# Mutations in an antibody Fv directed at a bacterial lipoyl-binding domain-containing protein

The target is a bacterial lipoyl-binding domain-containing protein.

Target sequence: MKVVDLTIPDIGDADSIELIQWNFKEGETFAEGDEICDLVTDKATFSLEAPSAGVIQKILIPAKSKVEIGQKAAILEIQEDA

Starting Fv, numbered sequentially along each chain: VH: EVKLVESGGGLVQPGGSLKLSCATSGFPFSKNKMYWVRQNSEKRLEWVAFITSNGESTFYADIVKGRFTISRDNAKNTLYLQMSRLKSEDTAMYYCTRVKNAKLGGVIISLILLDWGQGTLVTVSA VL: DIQMTQTTSSLSASLGDRVTISCRASQDISNGLNWYQQKPDGTVKLLIFYASRLQSGVPSRFSGSGSGTDYSLTISNLEQEDIATYFCQQGLTLKLTFGGGTKLEIL

All structures and outcomes are computational predictions, untested by experiment.

## 1. Heavy-chain I108M and I109T

In the heavy-chain I108M/I109T variant, the predicted interaction with the target is greatly weakened. In the parent's CDR-H3, I108 rests against target F46, while I109 shares a backbone hydrogen bond with target T45 and lies across the T45–S47 strand. The variant cannot be placed reliably, so the two effects cannot be separated. The starting design remains the parent.

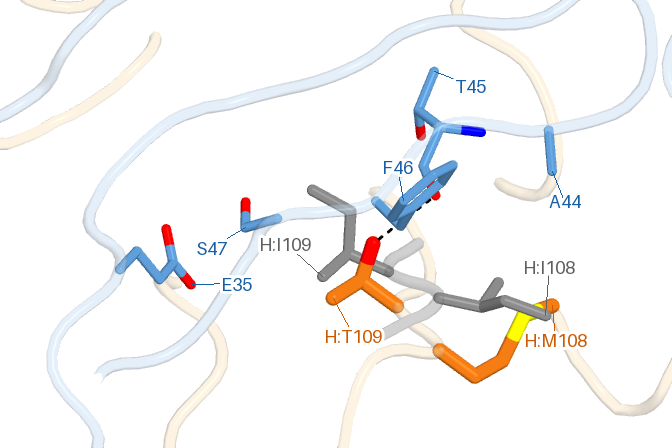
Heavy-chain I108M and I109T near target T45, F46 and S47, with old side chains gray, new ones orange and target residues blue. Dashes in these pictures mark polar contacts in a single prediction; a bond that most other predictions lack is treated as absent in the text.

## 2. Heavy-chain S53D and light-chain T93I

A first look at heavy-chain S53D with light-chain T93I suggests severe harm to predicted binding. S53 in CDR-H2 hydrogen-bonds to target Q21 through both backbone and side chain, and T93 in CDR-L3 leans on target K43. Adding a charge at the first site or removing a hydroxyl at the second could be costly, but no dependable pose emerges to show either. Both are discarded.

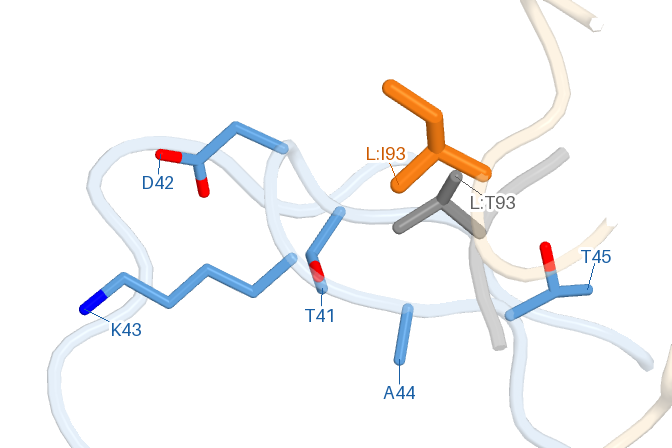
Light-chain T93I near target D42, K43 and A44.

## 3. Heavy-chain S57V and I108T

Following heavy-chain S57V and I108T, computed affinity decreases sharply relative to the parent. The S57 hydroxyl in CDR-H2 bonds to the backbone of target I20, which a valine side chain cannot do. Threonine also offers target F46 less nonpolar surface than I108 does. Either loss may matter, although the variant's position on the target is uncertain. The parent is unchanged.

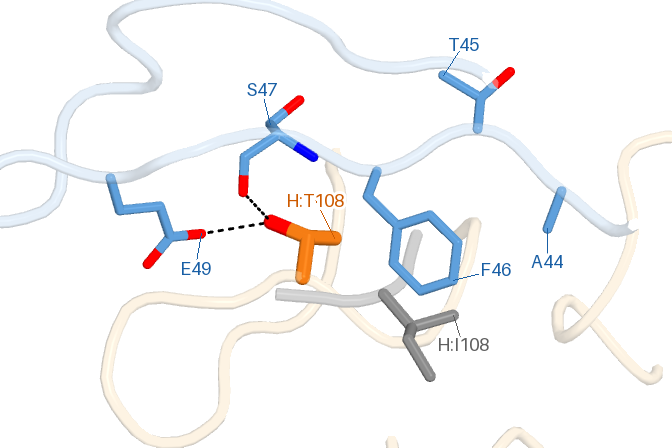
Heavy-chain I108T near target T45, F46 and S47.

## 4. Heavy-chain S53N and I108M

Predicted binding with heavy-chain S53N and I108M worsens greatly. Asparagine keeps a polar group where S53 meets target Q21, and methionine keeps a nonpolar one where I108 meets target F46. Despite this conserved chemistry, the complex is not modelled with confidence, and the contacts offer no explanation. Neither mutation is retained.

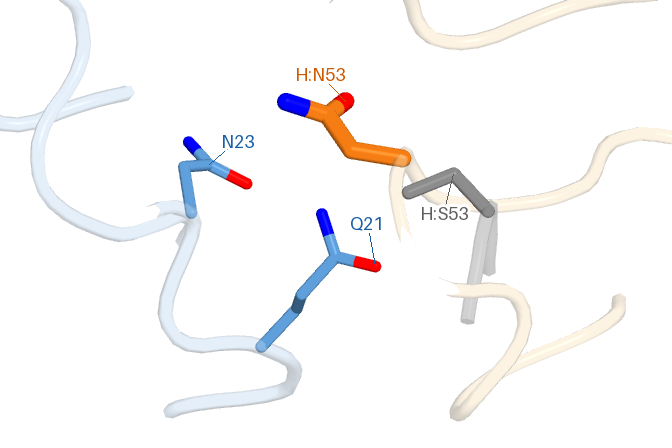
Heavy-chain S53N near target Q21 and N23.

## 5. Heavy-chain V107L and light-chain N31S

With heavy-chain V107L and light-chain N31S, affinity is expected to increase. V107 in CDR-H3 contacts target F46 and L48. Leucine keeps F46 and the backbone hydrogen bond to target S47, but exchanges L48 for P9 in a target loop. Heavy-chain K103 gains a hydrogen bond to the target G33 backbone and contact with E35, while heavy-chain N54 loses target Q21.

Light-chain position 31, in CDR-L1, has no persistent target contact before or after. Leucine's longer reach is thus a plausible cause, though it is not tested alone. This variant becomes the parent.

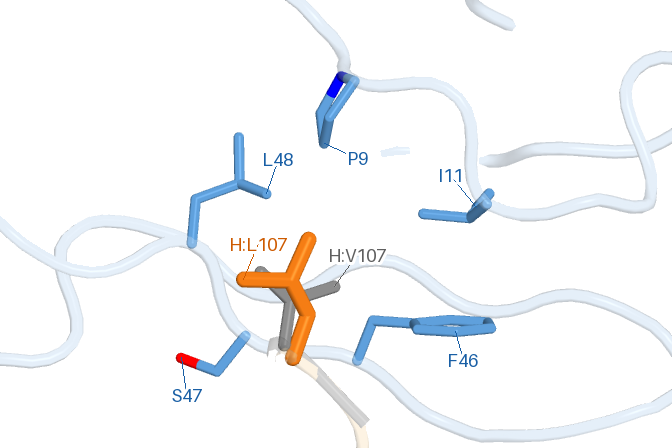
Heavy-chain V107L near target P9, F46, S47 and L48.

## 6. Heavy-chain S53N and I108M

When heavy-chain S53N and I108M are made in the new parent, the modelled interaction is greatly weakened. S53 still bonds to target Q21 in that parent, and I108 still touches target F46. The variant again lacks a reliable pose, so the preceding gain does not rescue this pair, which is dropped.

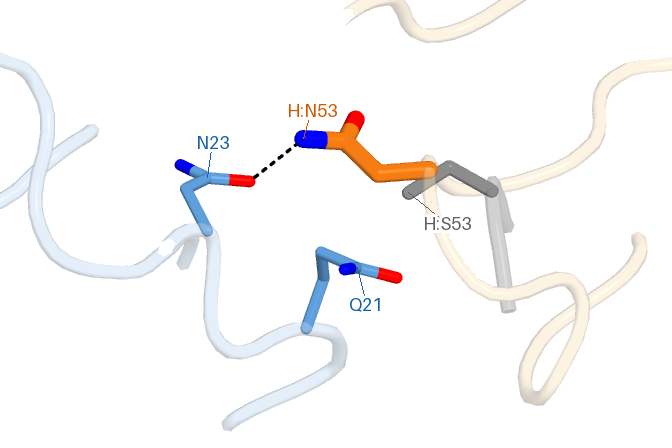
Heavy-chain S53N beside target Q21 and N23.

## 7. Heavy-chain S53N and light-chain L94V

Heavy-chain S53N with light-chain L94V appears to hurt predicted binding badly. The first mutation alters a hydrogen-bonding partner of target Q21. The second shortens a CDR-L3 side chain that only grazes target V40 and T45 in this parent. No trustworthy complex is obtained, leaving the cause unresolved, and the parent stands.

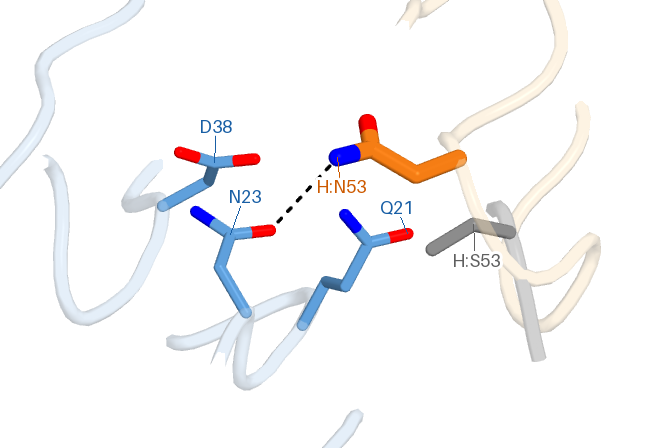
Heavy-chain S53N near target Q21, N23 and D38.

## 8. Heavy-chain N101F and L111A

Modelled affinity after heavy-chain N101F and L111A falls far below the parent's. In CDR-H3, N101 hydrogen-bonds to target E35 and L111 brushes target T45. A bulky ring may fit poorly beside the carboxylate, or alanine may leave the CDR less well supported. The pose is too uncertain to distinguish these ideas, and neither mutation is kept.

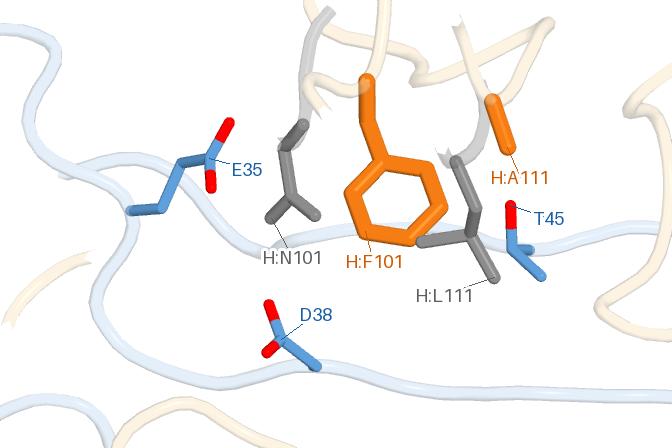
Heavy-chain N101F and L111A near target E35, D38 and T45.

## 9. Heavy-chain N101T and I109T

Computed binding with heavy-chain N101T and I109T improves. T101 gives up the hydrogen bond to target E35 and only skims that residue. T109 loses isoleucine's packing along target T45–S47, but keeps the backbone pairing with T45 and adds hydrogen bonds to its side chain. Heavy-chain N54 regains target Q21 and light-chain L94 settles against target V40. Heavy-chain F50 loses target I20, and light-chain L92 loses a hydrogen bond to T45.

Threonine is β-branched like isoleucine, so it may preserve the strand geometry while supplying a hydroxyl partner for T45. However, I109T also occurs in variant 1, so any benefit seems to depend on context. Both mutations are carried forward.

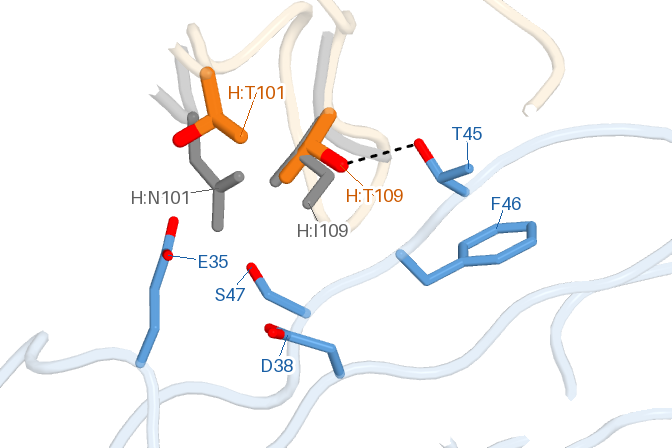
Heavy-chain N101T and I109T near target E35, T45, F46 and S47.

## 10. Heavy-chain T52Y and S53N

With heavy-chain T52Y and S53N, affinity is predicted to decrease steeply. T52 in CDR-H2 fits against target I20 and Q21, next to the hydrogen bonds from S53 to Q21. The much larger tyrosine could crowd this site, but the variant has no well-defined placement, and S53N may contribute. The parent is retained.

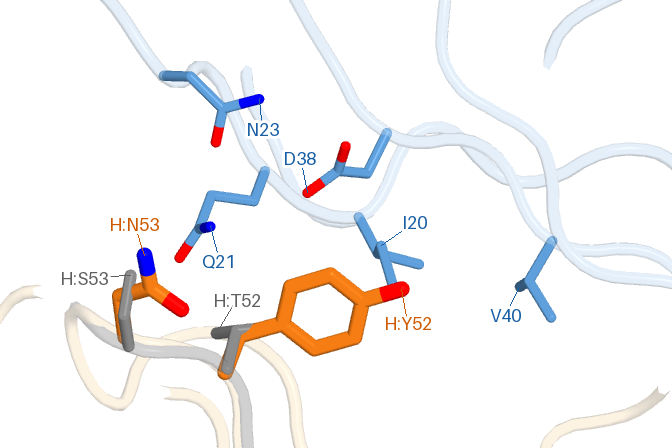
Heavy-chain T52Y and S53N, overlaid on the parent's pose, near target I20, Q21 and V40.

## 11. Heavy-chain P28T, S53N and S110E

In the heavy-chain P28T/S53N/S110E variant, the predicted interaction is strengthened. N53 keeps the backbone hydrogen bond to target Q21 and replaces serine's side-chain bond with packing, while heavy-chain N54 disengages from Q21. Position 28 in CDR-H1 has no lasting target contact either way. E110 in CDR-H3 just reaches target T45, where serine made no stable contact.

These small shifts do not explain the gain, but asparagine at 53 is evidently acceptable in this setting. All three mutations enter the parent.

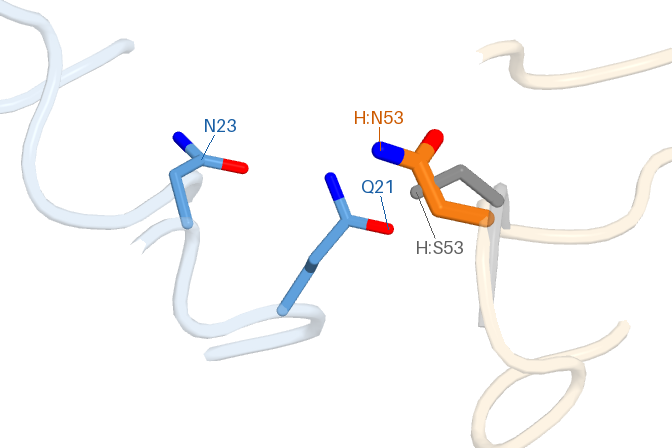
Heavy-chain S53N alongside target Q21 and N23.

## 12. Heavy-chain F59L and L107F

Heavy-chain F59L with L107F looks very damaging to modelled binding. F59 in CDR-H2 rests on target I20, whereas leucine makes no sustained contact. F107 keeps leucine's contact with target P9 and backbone bond to S47, and adds F46 and L48, but heavy-chain L111 loses target T45. The extra packing may fail to offset the loss at I20, or the larger ring may itself strain CDR-H3. Both mutations are rejected.

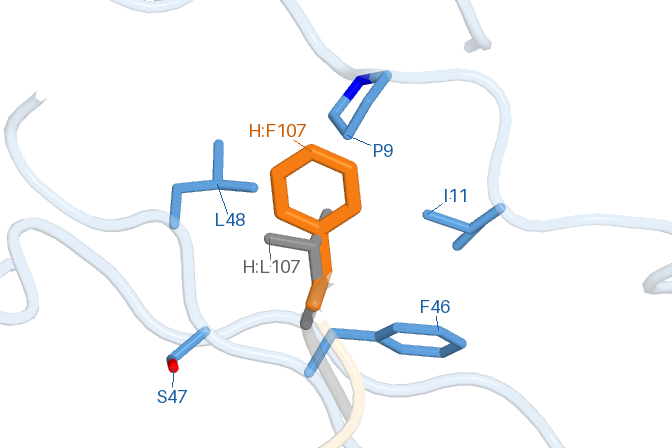
Heavy-chain L107F near target P9, F46 and L48.

## 13. Heavy-chain K103H and light-chain L94K

Relative to the parent, predicted affinity following heavy-chain K103H and light-chain L94K decreases greatly. K103 in CDR-H3 forms a salt bridge with target E49 and hydrogen-bonds to target S47. Histidine, shorter and mostly neutral, is a poor substitute for that chemistry. L94K meanwhile puts a charge where leucine meets nonpolar target V40. Both are plausible liabilities, though no credible pose is available to check them. The parent stays.

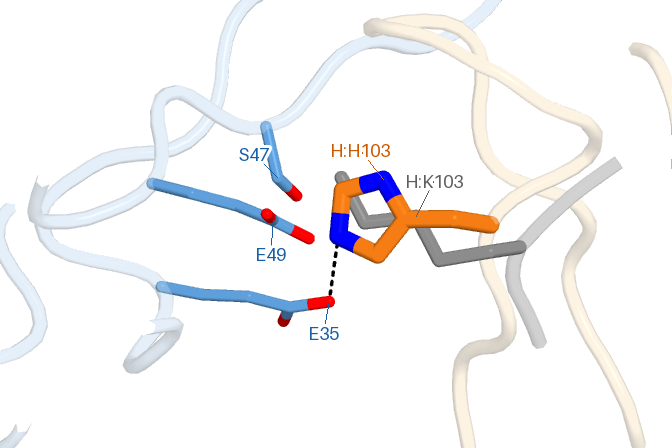
Heavy-chain K103H near target E35, S47 and E49.

## 14. Heavy-chain I108M and light-chain L94V

Binding with heavy-chain I108M and light-chain L94V is predicted to improve. M108 retains target F46 and extends to A44, while V94 keeps leucine's contact with target V40. Heavy-chain F59 also gains V40. Heavy-chain K103 loses its hydrogen bonds to target S47 and its packing against E49, but keeps the salt bridge.

Flexible methionine may cover more of the nonpolar patch, and the smaller valine may make room for F59. Both mutations fared poorly in earlier combinations, so any such advantages probably depend on the surrounding sequence. This variant becomes the parent.

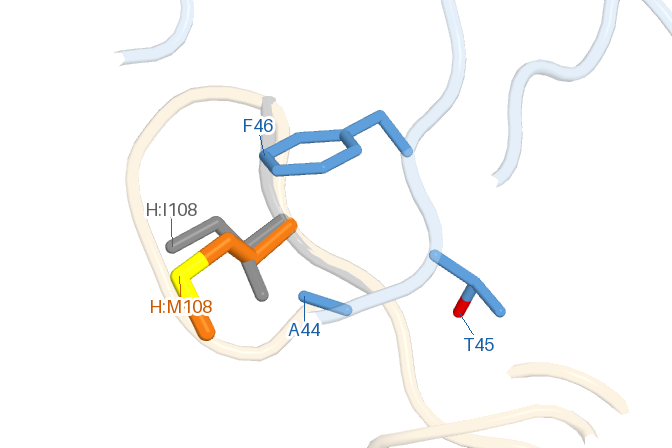
Heavy-chain I108M near target A44, T45 and F46.

## 15. Heavy-chain A102V and light-chain R53K

With heavy-chain A102V and light-chain R53K, affinity is expected to stay about the same. Neither position, in CDR-H3 and CDR-L2 respectively, contacts the target consistently before or after. Heavy-chain K103 recovers its hydrogen bonds to target S47 and its packing against E49 without evident benefit. The mutations are not adopted.

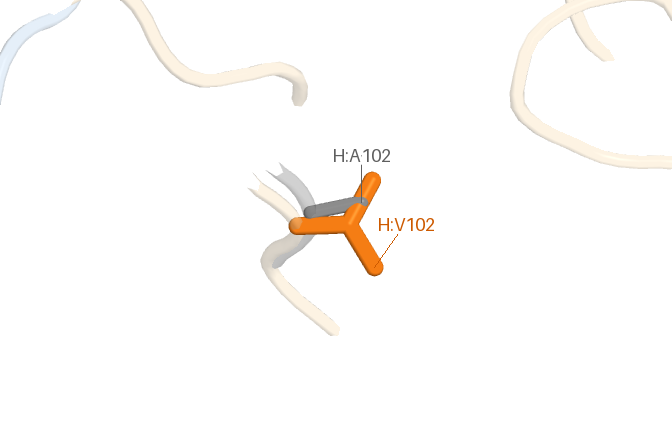
Heavy-chain A102V, with no target residue close enough to be drawn.

## Final design and the target's preferences

Variant 14 is the best design, with a confidently modelled interface and predicted binding far better than at the start. It carries heavy-chain P28T, S53N, N101T, V107L, I108M, I109T and S110E, and light-chain N31S and L94V.

Final sequence: VH: EVKLVESGGGLVQPGGSLKLSCATSGFTFSKNKMYWVRQNSEKRLEWVAFITNNGESTFYADIVKGRFTISRDNAKNTLYLQMSRLKSEDTAMYYCTRVKTAKLGGLMTELILLDWGQGTLVTVSA VL: DIQMTQTTSSLSASLGDRVTISCRASQDISSGLNWYQQKPDGTVKLLIFYASRLQSGVPSRFSGSGSGTDYSLTISNLEQEDIATYFCQQGLTVKLTFGGGTKLEIL

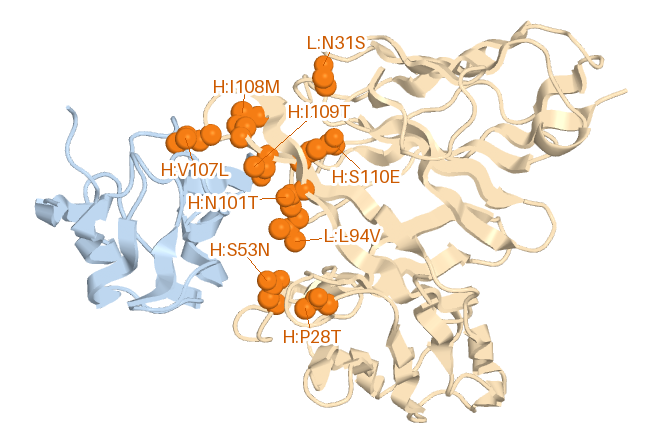
The final complex, with the target pale blue, the binder pale orange and side chains that differ from the start as orange spheres.

The predictions favor backbone pairing with the target's T45–S47 strand, through heavy-chain 107 and 109 and light-chain 92, with threonine at 109 adding polar bonds to T45. They favor aliphatic side chains around this pairing: heavy-chain L107 on target P9 and F46, M108 on target A44 and F46, and light-chain V94 on target V40.

At target I20 and Q21, the favored arrangement is compact polar residues at heavy-chain 52, 53 and 57, with aromatic F59 covering I20 and V40. Heavy-chain K33 and K103 supply positive charge to target D38 and E49, respectively.

The predictions argue against bulky rings at heavy-chain 52, 101 or 107, shrinking F59, removing the S57 hydroxyl or K103 charge, and adding charge at heavy-chain 53 or light-chain 94. These cautions are tentative because no mutation is tested alone. Heavy-chain S53N, I108M and I109T and light-chain L94V all occur in both poor variants and the best design, so a substitution should not be dismissed on one combination.